# Minibinder trials against shikimate kinase

The target is shikimate kinase from a Dadabacteria bacterium: MSEKRHIFLAGFMGAGKTSVGRELSRKLQVDFYDLDSEVERARGLSVTEIFAADGEDGFREKETEILEILSQKASPTVISTGGGVVLRQKNRDIMSASGEVFYLKADIDTLWNRVRRKKGRPLLDVKDPRAEFQELFMKRKDIYERLPHVVFTDDMSISEVADKIVGMLK

The starting design is a helical minibinder of 84 residues: SKKKTIKEAKKLVKKIGDKEAKEAGKEFVKVLKKLSEKEAKFAVKHFKKHLKKAQKTKDYKELLKFLEEFNKFVRQKMMEEEDD

Backbone model:
């Protein structure tokens, strides 16, 4: 197989991975996959149901399994990944061996406003959802910062981000 | 119905014999309200399984772990879902 044919989009929640991924796949005329959706399709269960049955570890194991299957596809694809995919070294190895990984980076306040605004109201009845969001972001930040390609998405449209990635692939 | 599922979950929470697990169970009910009917039914099925085991063994550690991890994960995934 060709060594690096796939494009993986990584980033924290609110980064626009799915929207950018769909636009990028349209521009490149390749198939688009959302990894969480593919895990759900393979199990016949939602991510929430998978977690209820198998726990976080069971979800992460299936996530790696499906990532590996997608990575082995002969034709180039664009794959949007969940925020936790990069945490497992095996997943990073799969992605780097089979494609190019792009970190869609934005300021934490930009990410929070997208997540908060898109849901239409504050998340759940927790004491401080902004603090919970920041805590998770800080736990993952260093791993994201080590990804090989960074796209600063602040002040950029979906189409502009996709165009930037296309330029970086050339 | 989802209303029936929520009512069942509330009854199950009352049966929890451990204070910490019961508080996590109350949070679990709040989380269920954010889920689809199918997801809520599925989550209650597994909650009931863990509760039955905890009642048999008089050990609520696994039930507490299930509730805390599920509640945390669902909150995080709701923030992650529809990531644009």
């Amino acid at each position: 197989m060709s060594e690096k044919r796939h494009i993986f989009l990584a980033g924290f929640m609110g980064a626009g991975k799915t929207s950018v991924g769909r636009e990028l796949s349209r521009k490149l005329q390749v198939d688009f996959y959302d990894l969480d959706s593919e895990v759900e399709r393979a199990r016949g269960l939602s991510v929430t149901e998978i977690f209820a049955a198998d726990g976080e570890d069971g979800f992460r194991e299936k996530e790696t399994e499906i990532l590996e299957i997608l990575s082995q596809k002969a034709s180039p694809t664009v794959i949007s990944t969940g925020g936790g995919v990069v945490l497992r070294q095996k997943n990073r190895d799969i992605m780097s061996a089979s494609g190019e990984v792009f970190y869609l980076k934005a300021d934490i306040d930009t990410l929070w406003n997208r997540v908060r605004r898109k849901k239409g109201r504050p998340l759940l009845d927790v004491k401080d959802p902004r603090a919970e969001f920041q805590e998770l972001f800080m736990k993952r930040k260093d791993i994201y910062e080590r990804l090989p390609h960074v796209v600063f998405t602040d002040d950029m449209s979906i189409s502009e981000v996709a165009d930037k990635i296309v330029g970086m692939l050339k | 119905s989802k209303k029936k599922t929520i009512k069942e979950a509330k009854k199950l929470v009352k049966k929890i014999g451990d204070k910490e697990a019961k508080e996590a169970g109350k949070e679990f009910v709040k989380v269920l309200k954010k889920l689809s009917e199918k997801e809520a039914k599925f989550a209650v099925k597994h909650f009931k399984k863990h509760l039955k085991k905890a009642q048999k063994t008089k050990d609520y550690k696994e039930l507490l772990k299930f509730l805390e991890e599920f509640n945390k994960f669902v909150r995080q995934k709701m923030m992650e879902e529809e990531d644009d």

The site on the target includes a helical stretch from Val47 to Ala53, nonpolar side chains such as Met13, Leu123 and Phe133, and a glycine-rich loop around Gly14. Charged residues, including Asp36, Glu49 and Lys118, lie among them. The binder meets this surface mainly with its third and fourth helices and its tail.

All structures and outcomes here are computed, and none is measured. Each trial modifies the best design so far, called the parent sequence, and is compared with it. Changes are always in the binder.

## Trial 1: Leu46, Val82 and His84

With leucine in place of His46, valine in place of Glu82 and histidine in place of Asp84, the design scores far below the parent sequence. Leu46, in the third helix, keeps the histidine's packing on target Ala52 and Ala53. In the tail, Val82 only grazes target Lys118, where glutamate rested, and His84 hydrogen-bonds to target Arg22 instead of Ser19. These modest shifts do not explain so large a drop.

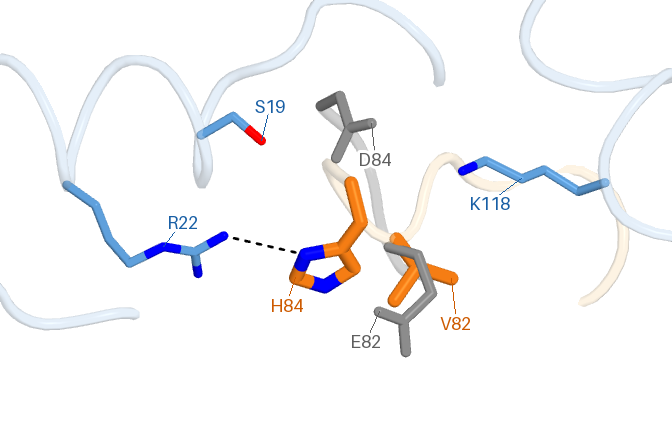
Binder His84 and Val82 with target Ser19, Arg22 and Lys118, with old side chains gray, new ones orange and target residues blue. The close-ups each come from a single predicted structure, whose polar contacts are dashed; a bond that most other predictions lack is treated as absent in the text.

## Trial 2: Ile42, Glu76 and Asn84

Isoleucine in place of Phe42, glutamate in place of Gln76 and asparagine in place of Asp84 score level with the parent sequence. The smaller Ile42 still touches target Glu49 but loses Leu45 and Ala53. Glu76, in the fourth helix, keeps target Leu136 and adds Met13 and a salt bridge with Arg140. Asn84 holds target Ser19 through its backbone. Gains and losses may cancel.

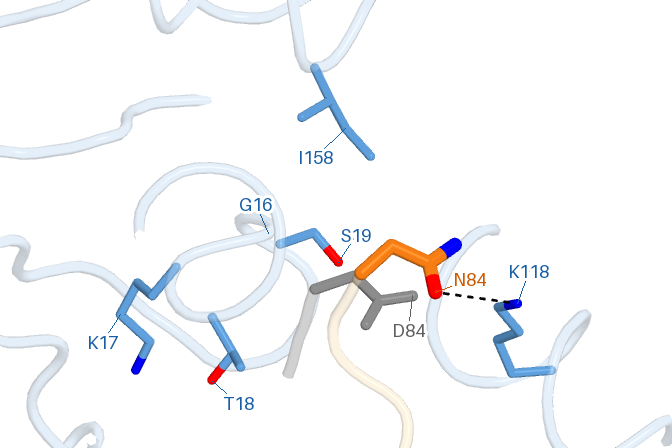
The change to binder Asn84, with target Thr18, Ser19 and Lys118.

## Trial 3: His39, Gln42 and Thr80

Histidine in place of Glu39, glutamine in place of Phe42 and threonine in place of Glu80 score far below the parent sequence. The binder's position becomes too uncertain to assign new contacts. In the parent, Glu39 hydrogen-bonds to target Ser46, Phe42 covers target Leu45, Glu49 and Ala53, and Glu80 pairs with target Arg140. Disturbing both helices at once may leave too little to hold the binder in place.

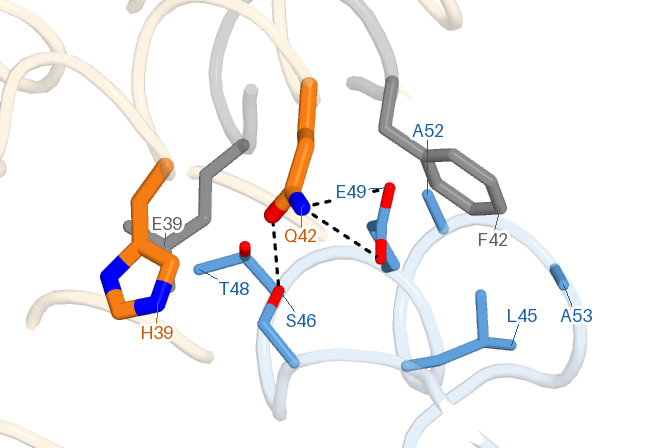
The changes to binder Gln42 and His39, with target Leu45, Ser46 and Glu49.

## Trial 4: Ala34, Arg38 and Asn82

Alanine in place of Lys34, arginine in place of Lys38 and asparagine in place of Glu82 together score above the parent sequence. Lys34 had no stable partner, whereas the backbone of Ala34 hydrogen-bonds to target Arg121. Arg38 preserves the salt bridge with target Glu49, and its longer, branched side chain also reaches the backbone of Gly44. Asn82 stays against target Lys118 and adds hydrogen bonds to it and to the Val115 backbone.

Any of these bonds could contribute. All three changes enter the parent sequence.

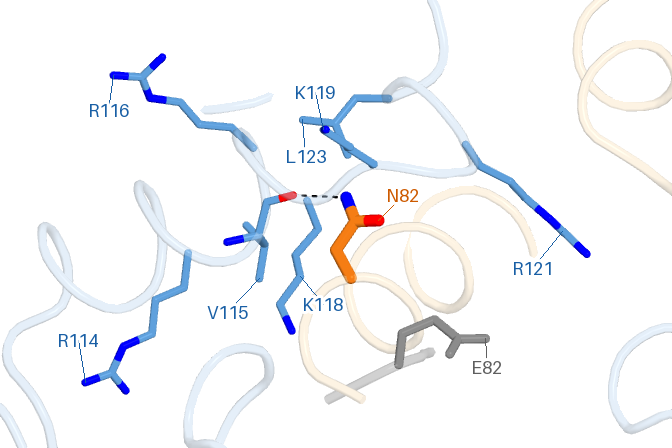
The change to binder Asn82, with target Val115, Lys118 and Arg121.

## Trial 5: Asn83

Asparagine in place of Asp83 scores on a par with the parent sequence. The aspartate hydrogen-bonds to the backbone of target Gly14 and Gly16, a type of loop well suited to cradling a negative charge. Neutral Asn83 leaves it and only brushes target Ser19. Elsewhere, binder Lys30 gains a salt bridge with target Asp125. Either that compensates or the loop contact contributes little.

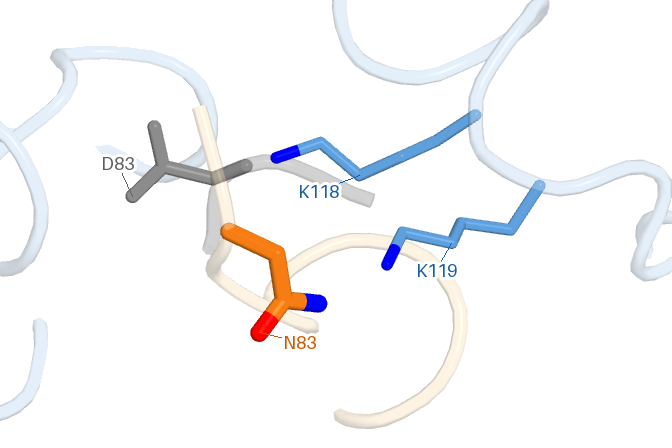
The change to binder Asn83, with target Lys118 and Lys119.

## Trial 6: Arg66

With arginine in place of Phe66, the design scores about the same as the parent sequence. This fourth-helix ring lies against target Ala52. Arginine instead hydrogen-bonds to the backbone of target Ala53 and rests on Gly55. The position seems near enough to the interface edge to accept a charge.

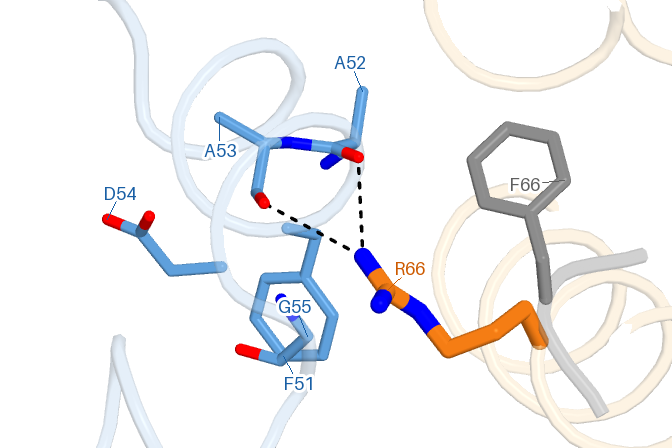
The change to binder Arg66, with target Ala52, Ala53 and Gly55.

## Trial 7: Lys38, Gly43 and Gly82

Lysine in place of Arg38, glycine in place of Ala43 and glycine in place of Asn82 score below the parent sequence. Lys38 keeps the bridge to target Glu49 but loses the Gly44 bond. Gly82 retains only a backbone hydrogen bond to target Lys118. Position 43 hardly meets the target either way, though glycine tends to loosen a helix. Both the lost bonds and the added flexibility are plausible costs.

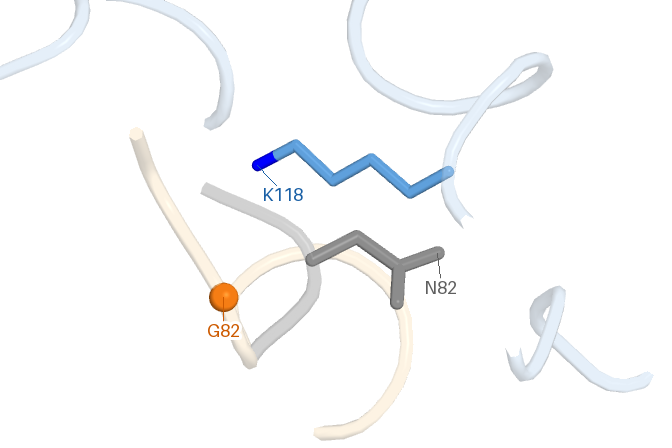
The change to binder Gly82, with target Lys118.

## Trial 8: Trp27, Met73, Tyr76 and Gln84

Tryptophan in place of Glu27, methionine in place of Phe73, tyrosine in place of Gln76 and glutamine in place of Asp84 score level with the parent sequence. Bulky Trp27, in the second helix, extends onto target Asp125 and Val126, while Met73 keeps target Thr48 and Phe51 but loses Val47. Tyr76 lies on target Met13 and Leu136, as glutamine did. Gln84 gives up a hydrogen bond to target Thr18. The larger rings bring no net benefit in this combination.

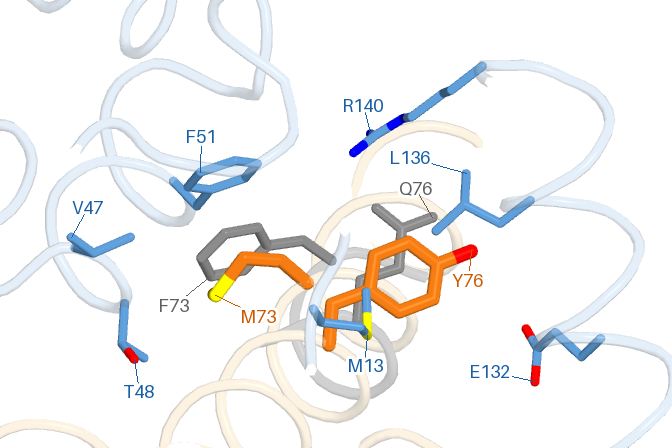
The changes to binder Met73 and Tyr76, with target Met13, Val47, Phe51 and Leu136.

## Trial 9: Lys35, Ser38, His39 and Arg69

A design with lysine in place of Leu35, serine in place of Arg38, histidine in place of Glu39 and arginine in place of Glu69 scores far below the parent sequence. Short Ser38 loses both the salt bridge to target Glu49 and the Gly44 bond. His39 touches target Ser46 without the glutamate's hydrogen bond.

Lys35 adds a bond to target Thr48, and Arg69 settles against target Phe51, but these evidently do not compensate. The lost polar contacts of the third helix are a likely cause, and His39 also featured in the large drop of trial 3.

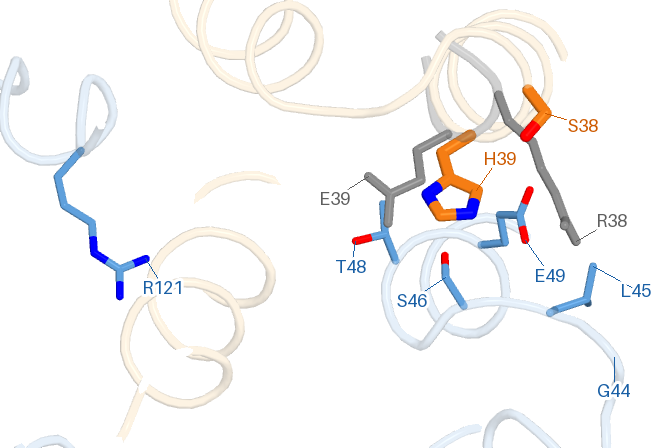
The changes to binder His39 and Ser38, with target Gly44, Ser46 and Glu49.

## Trial 10: Ser69, Glu78 and Asn83

Serine in place of Glu69, glutamate in place of Met78 and asparagine in place of Asp83 score much like the parent sequence. Small Ser69 fits against target Phe51, whereas glutamate only skimmed Glu56. In the fourth helix, position 78 shifts from target Arg121 to Leu123. Asn83 touches target Gly14 but again lacks the aspartate's hydrogen bonds, at no apparent net cost.

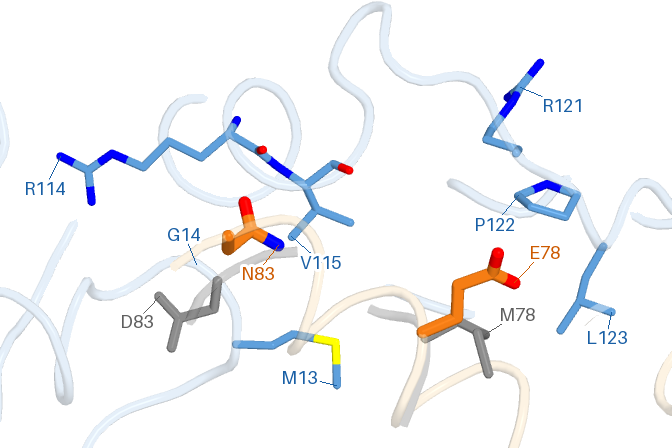
The changes to binder Asn83 and Glu78, with target Gly14, Arg121 and Leu123.

## Trial 11: Ile42, Gln46, Glu78 and Asn83

With isoleucine in place of Phe42, glutamine in place of His46, glutamate in place of Met78 and asparagine in place of Asp83, the design scores even with the parent sequence. Ile42 keeps only target Glu49, and Gln46 keeps Ala53 but loses Ala52. Asn83 leaves the glycine-rich loop. Glu78 spreads along target Arg121 to Leu123 and hydrogen-bonds at both ends, perhaps offsetting the thinner packing of the third helix.

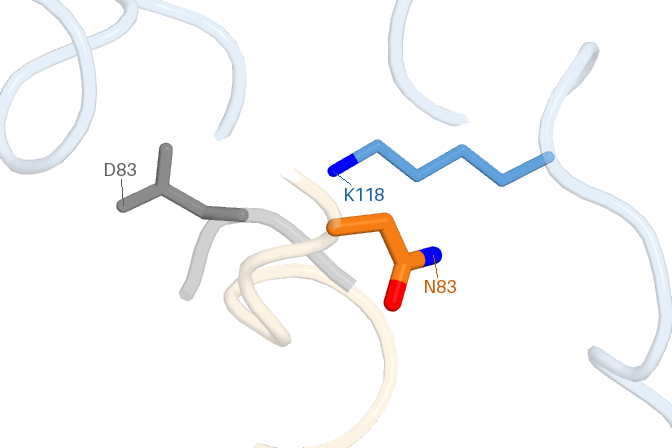
The change to binder Asn83, with target Lys118.

## Trial 12: Arg70

Arginine in place of Phe70 scores far below the parent sequence. The fourth-helix phenylalanine sits against target Thr48 and Ala52. Arginine touches target Phe51 and Ala52 and hydrogen-bonds to their backbones, but it loses Thr48, as do binder Glu39 and Phe73.

As the only change, it accounts for the drop. The likely reason is that this spot needs a nonpolar surface, and new hydrogen bonds cannot repay the cost of partly burying a charge.

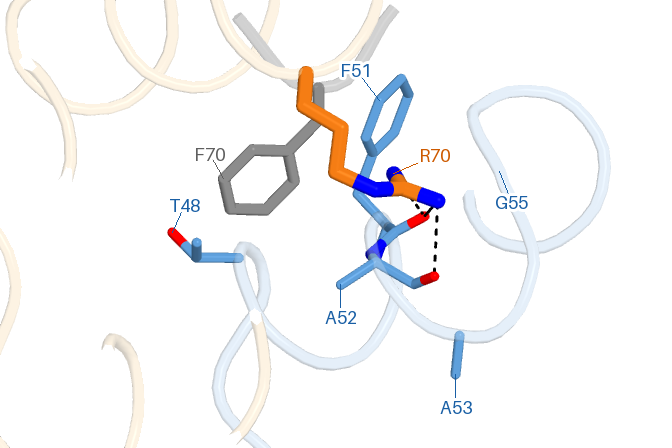
The change to binder Arg70, with target Thr48, Phe51 and Ala52.

## Trial 13: Tyr73

Tyrosine in place of Phe73 scores about the same as the parent sequence. The ring remains against target Val47, Thr48 and Phe51, and tyrosine adds hydrogen bonds to Thr48. These may merely replace the bonds its hydroxyl would make with water.

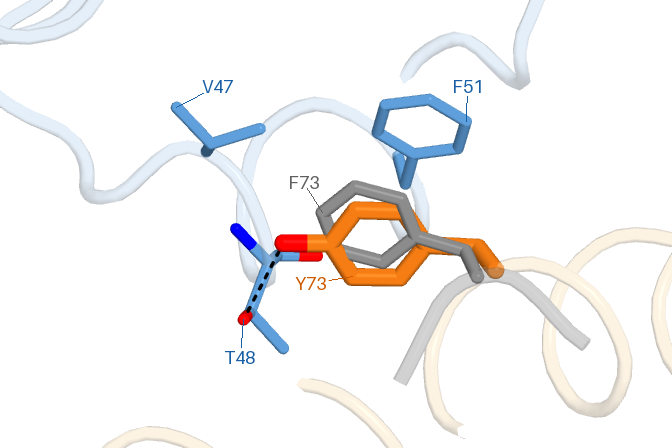
The change to binder Tyr73, with target Val47, Thr48 and Phe51.

## Trial 14: Lys81

With lysine in place of Glu81, the design scores above the parent sequence. The glutamate, at the end of the fourth helix, forms a salt bridge with target Arg121, while lysine finds no lasting partner. Its own contacts therefore do not explain the gain. The helix may seat better, since binder Phe73 now reaches target Phe59 and binder Lys77 reaches target Val47. Lys81 is carried forward.

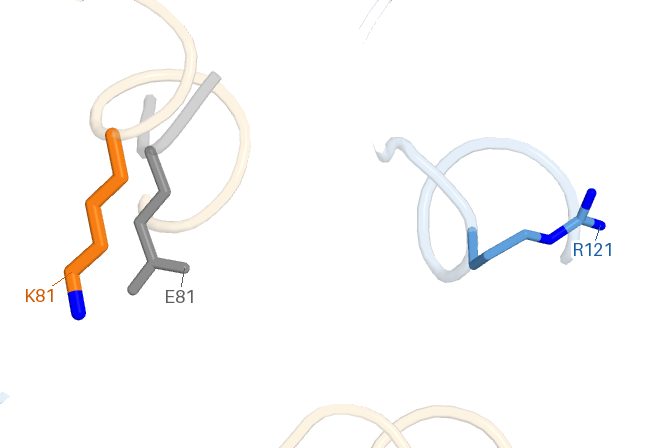
The change to binder Lys81, with target Arg121.

## Trial 15: His75, Arg77 and Val79

Histidine in place of Arg75, arginine in place of Lys77 and valine in place of Met79 score below the parent sequence. His75 loses the salt bridge to target Glu132. Arg77 keeps its pairing with target Asp36 but no longer touches Phe59. Met79 spans target Met13, Val115, Leu123 and Phe133, whereas the shorter valine reaches only Met13 and Phe133. An underfilled nonpolar pocket is a plausible cause, though not an isolated one.

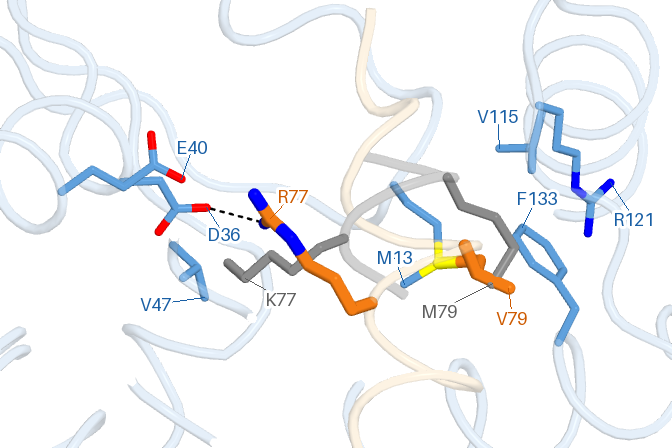
The changes to binder Val79 and Arg77, with target Met13, Asp36, Val115 and Phe133.

## Trial 16: Asp27, Val42, Ser69 and Asn83

Aspartate in place of Glu27, valine in place of Phe42, serine in place of Glu69 and asparagine in place of Asp83 together score above the parent sequence. Asp27 remains at the fringe of the interface. Val42 keeps only target Glu49, and Ser69 rests on target Phe51, as glutamate does in this parent. Asn83 exchanges the glycine-rich loop for a backbone hydrogen bond to target Ser19.

The changed residues mostly lose contacts, leaving the gain unexplained, although smaller neighbors may help binder Phe70 reach target Phe51. All four changes join the parent sequence.

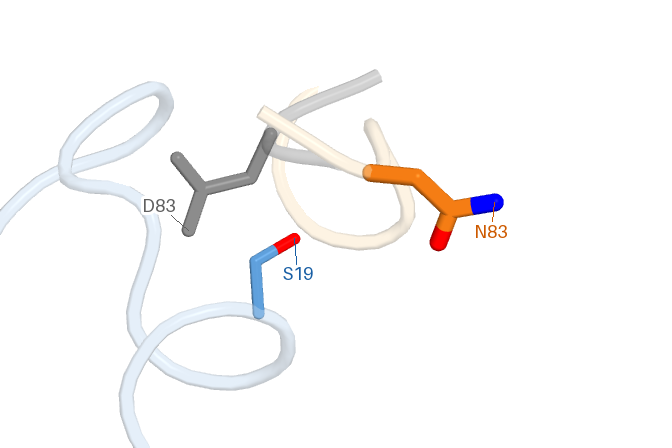
The change to binder Asn83, with target Ser19.

## Trial 17: Arg30, Leu73, Val78 and Arg80

Arginine in place of Lys30, leucine in place of Phe73, valine in place of Met78 and arginine in place of Glu80 score far below the parent sequence. Arg30 loses the salt bridge to target Asp125. Leu73 retains target Phe51 but loses Val47 and Phe59, while Val78 stays on target Leu123.

Arg80 replaces a like-charge approach to target Asp36 with salt bridges to Asp34 and Asp36, yet gives up target Met13, Gly82 and a bond to the Gly83 backbone. Better charge pairing apparently cannot offset the combined losses.

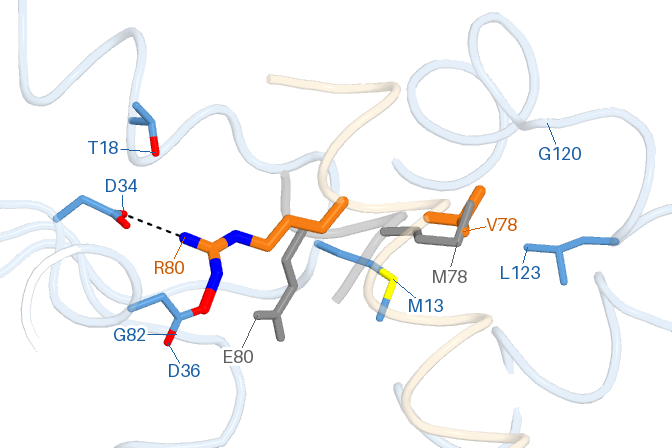
The changes to binder Arg80 and Val78, with target Met13, Asp34, Asp36 and Leu123.

## Trial 18: Glu82

Glutamate in place of Asn82 scores level with the parent sequence. Both touch target Lys118, and glutamate adds a salt bridge with Arg121. A charge pair on this probably mobile tail seems to add little, so Asn82 stays.

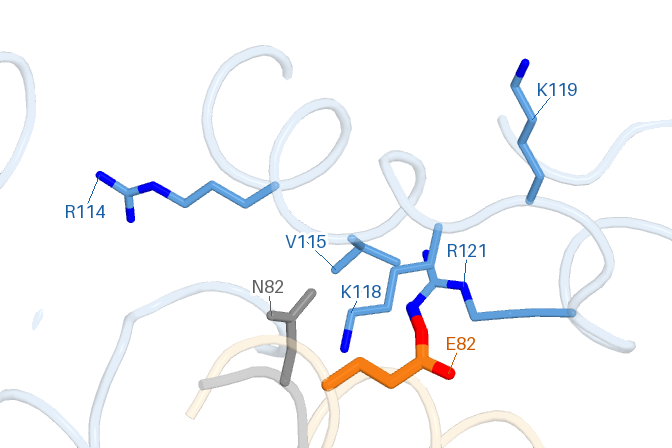
The change to binder Glu82, with target Lys118 and Arg121.

## The final design

The best design is the one from trial 16: SKKKTIKEAKKLVKKIGDKEAKEAGKDFVKVLKALSEREAKVAVKHFKKHLKKAQKTKDYKELLKFLESFNKFVRQKMMEKNND

It carries Asp27, Ala34, Arg38, Val42, Ser69, Lys81, Asn82 and Asn83. It scores far above the starting design, and its interface is predicted with confidence. In this complex, binder Lys81 does find a partner, forming a salt bridge with target Glu40.

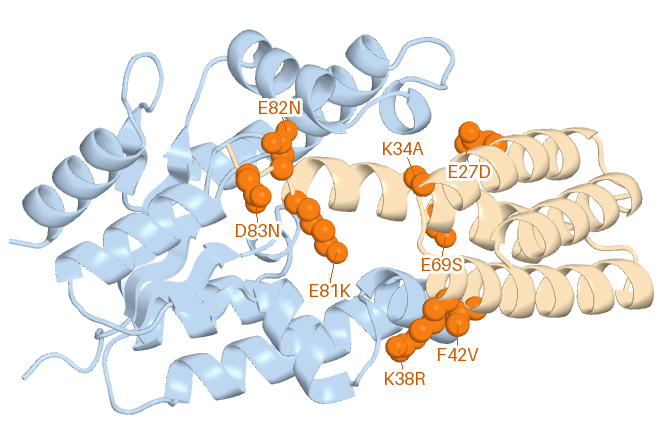
The whole final complex, with the target pale blue, the binder pale orange and side chains that differ from the start as orange spheres.

## What this target wants

The predictions favor nonpolar packing from the binder's fourth helix. The clearest case is Phe70 against target Thr48, Phe51 and Ala52, where arginine is heavily penalized. Phenylalanine or tyrosine suits position 73, over target Val47 and Phe51. Grouped changes also point to a long nonpolar side chain at 79, among target Met13, Val115, Leu123 and Phe133.

Around this core, the predictions favor lysine over glutamate at binder position 81. With less certainty, they support Arg38 facing target Glu49 and Gly44, Glu39 bonded to target Ser46, and Glu80 beside target Met13 and Gly83. Binder positions 42, 66, 69 and 83 accept varied side chains, and the best design has small ones at 42 and 69.

The predictions argue against a charge at binder position 70, and more tentatively against shortening 38 or 79, histidine at 39 and added glycines. An extra hydrogen bond or salt bridge alone does not reliably improve a design, particularly when it displaces packing.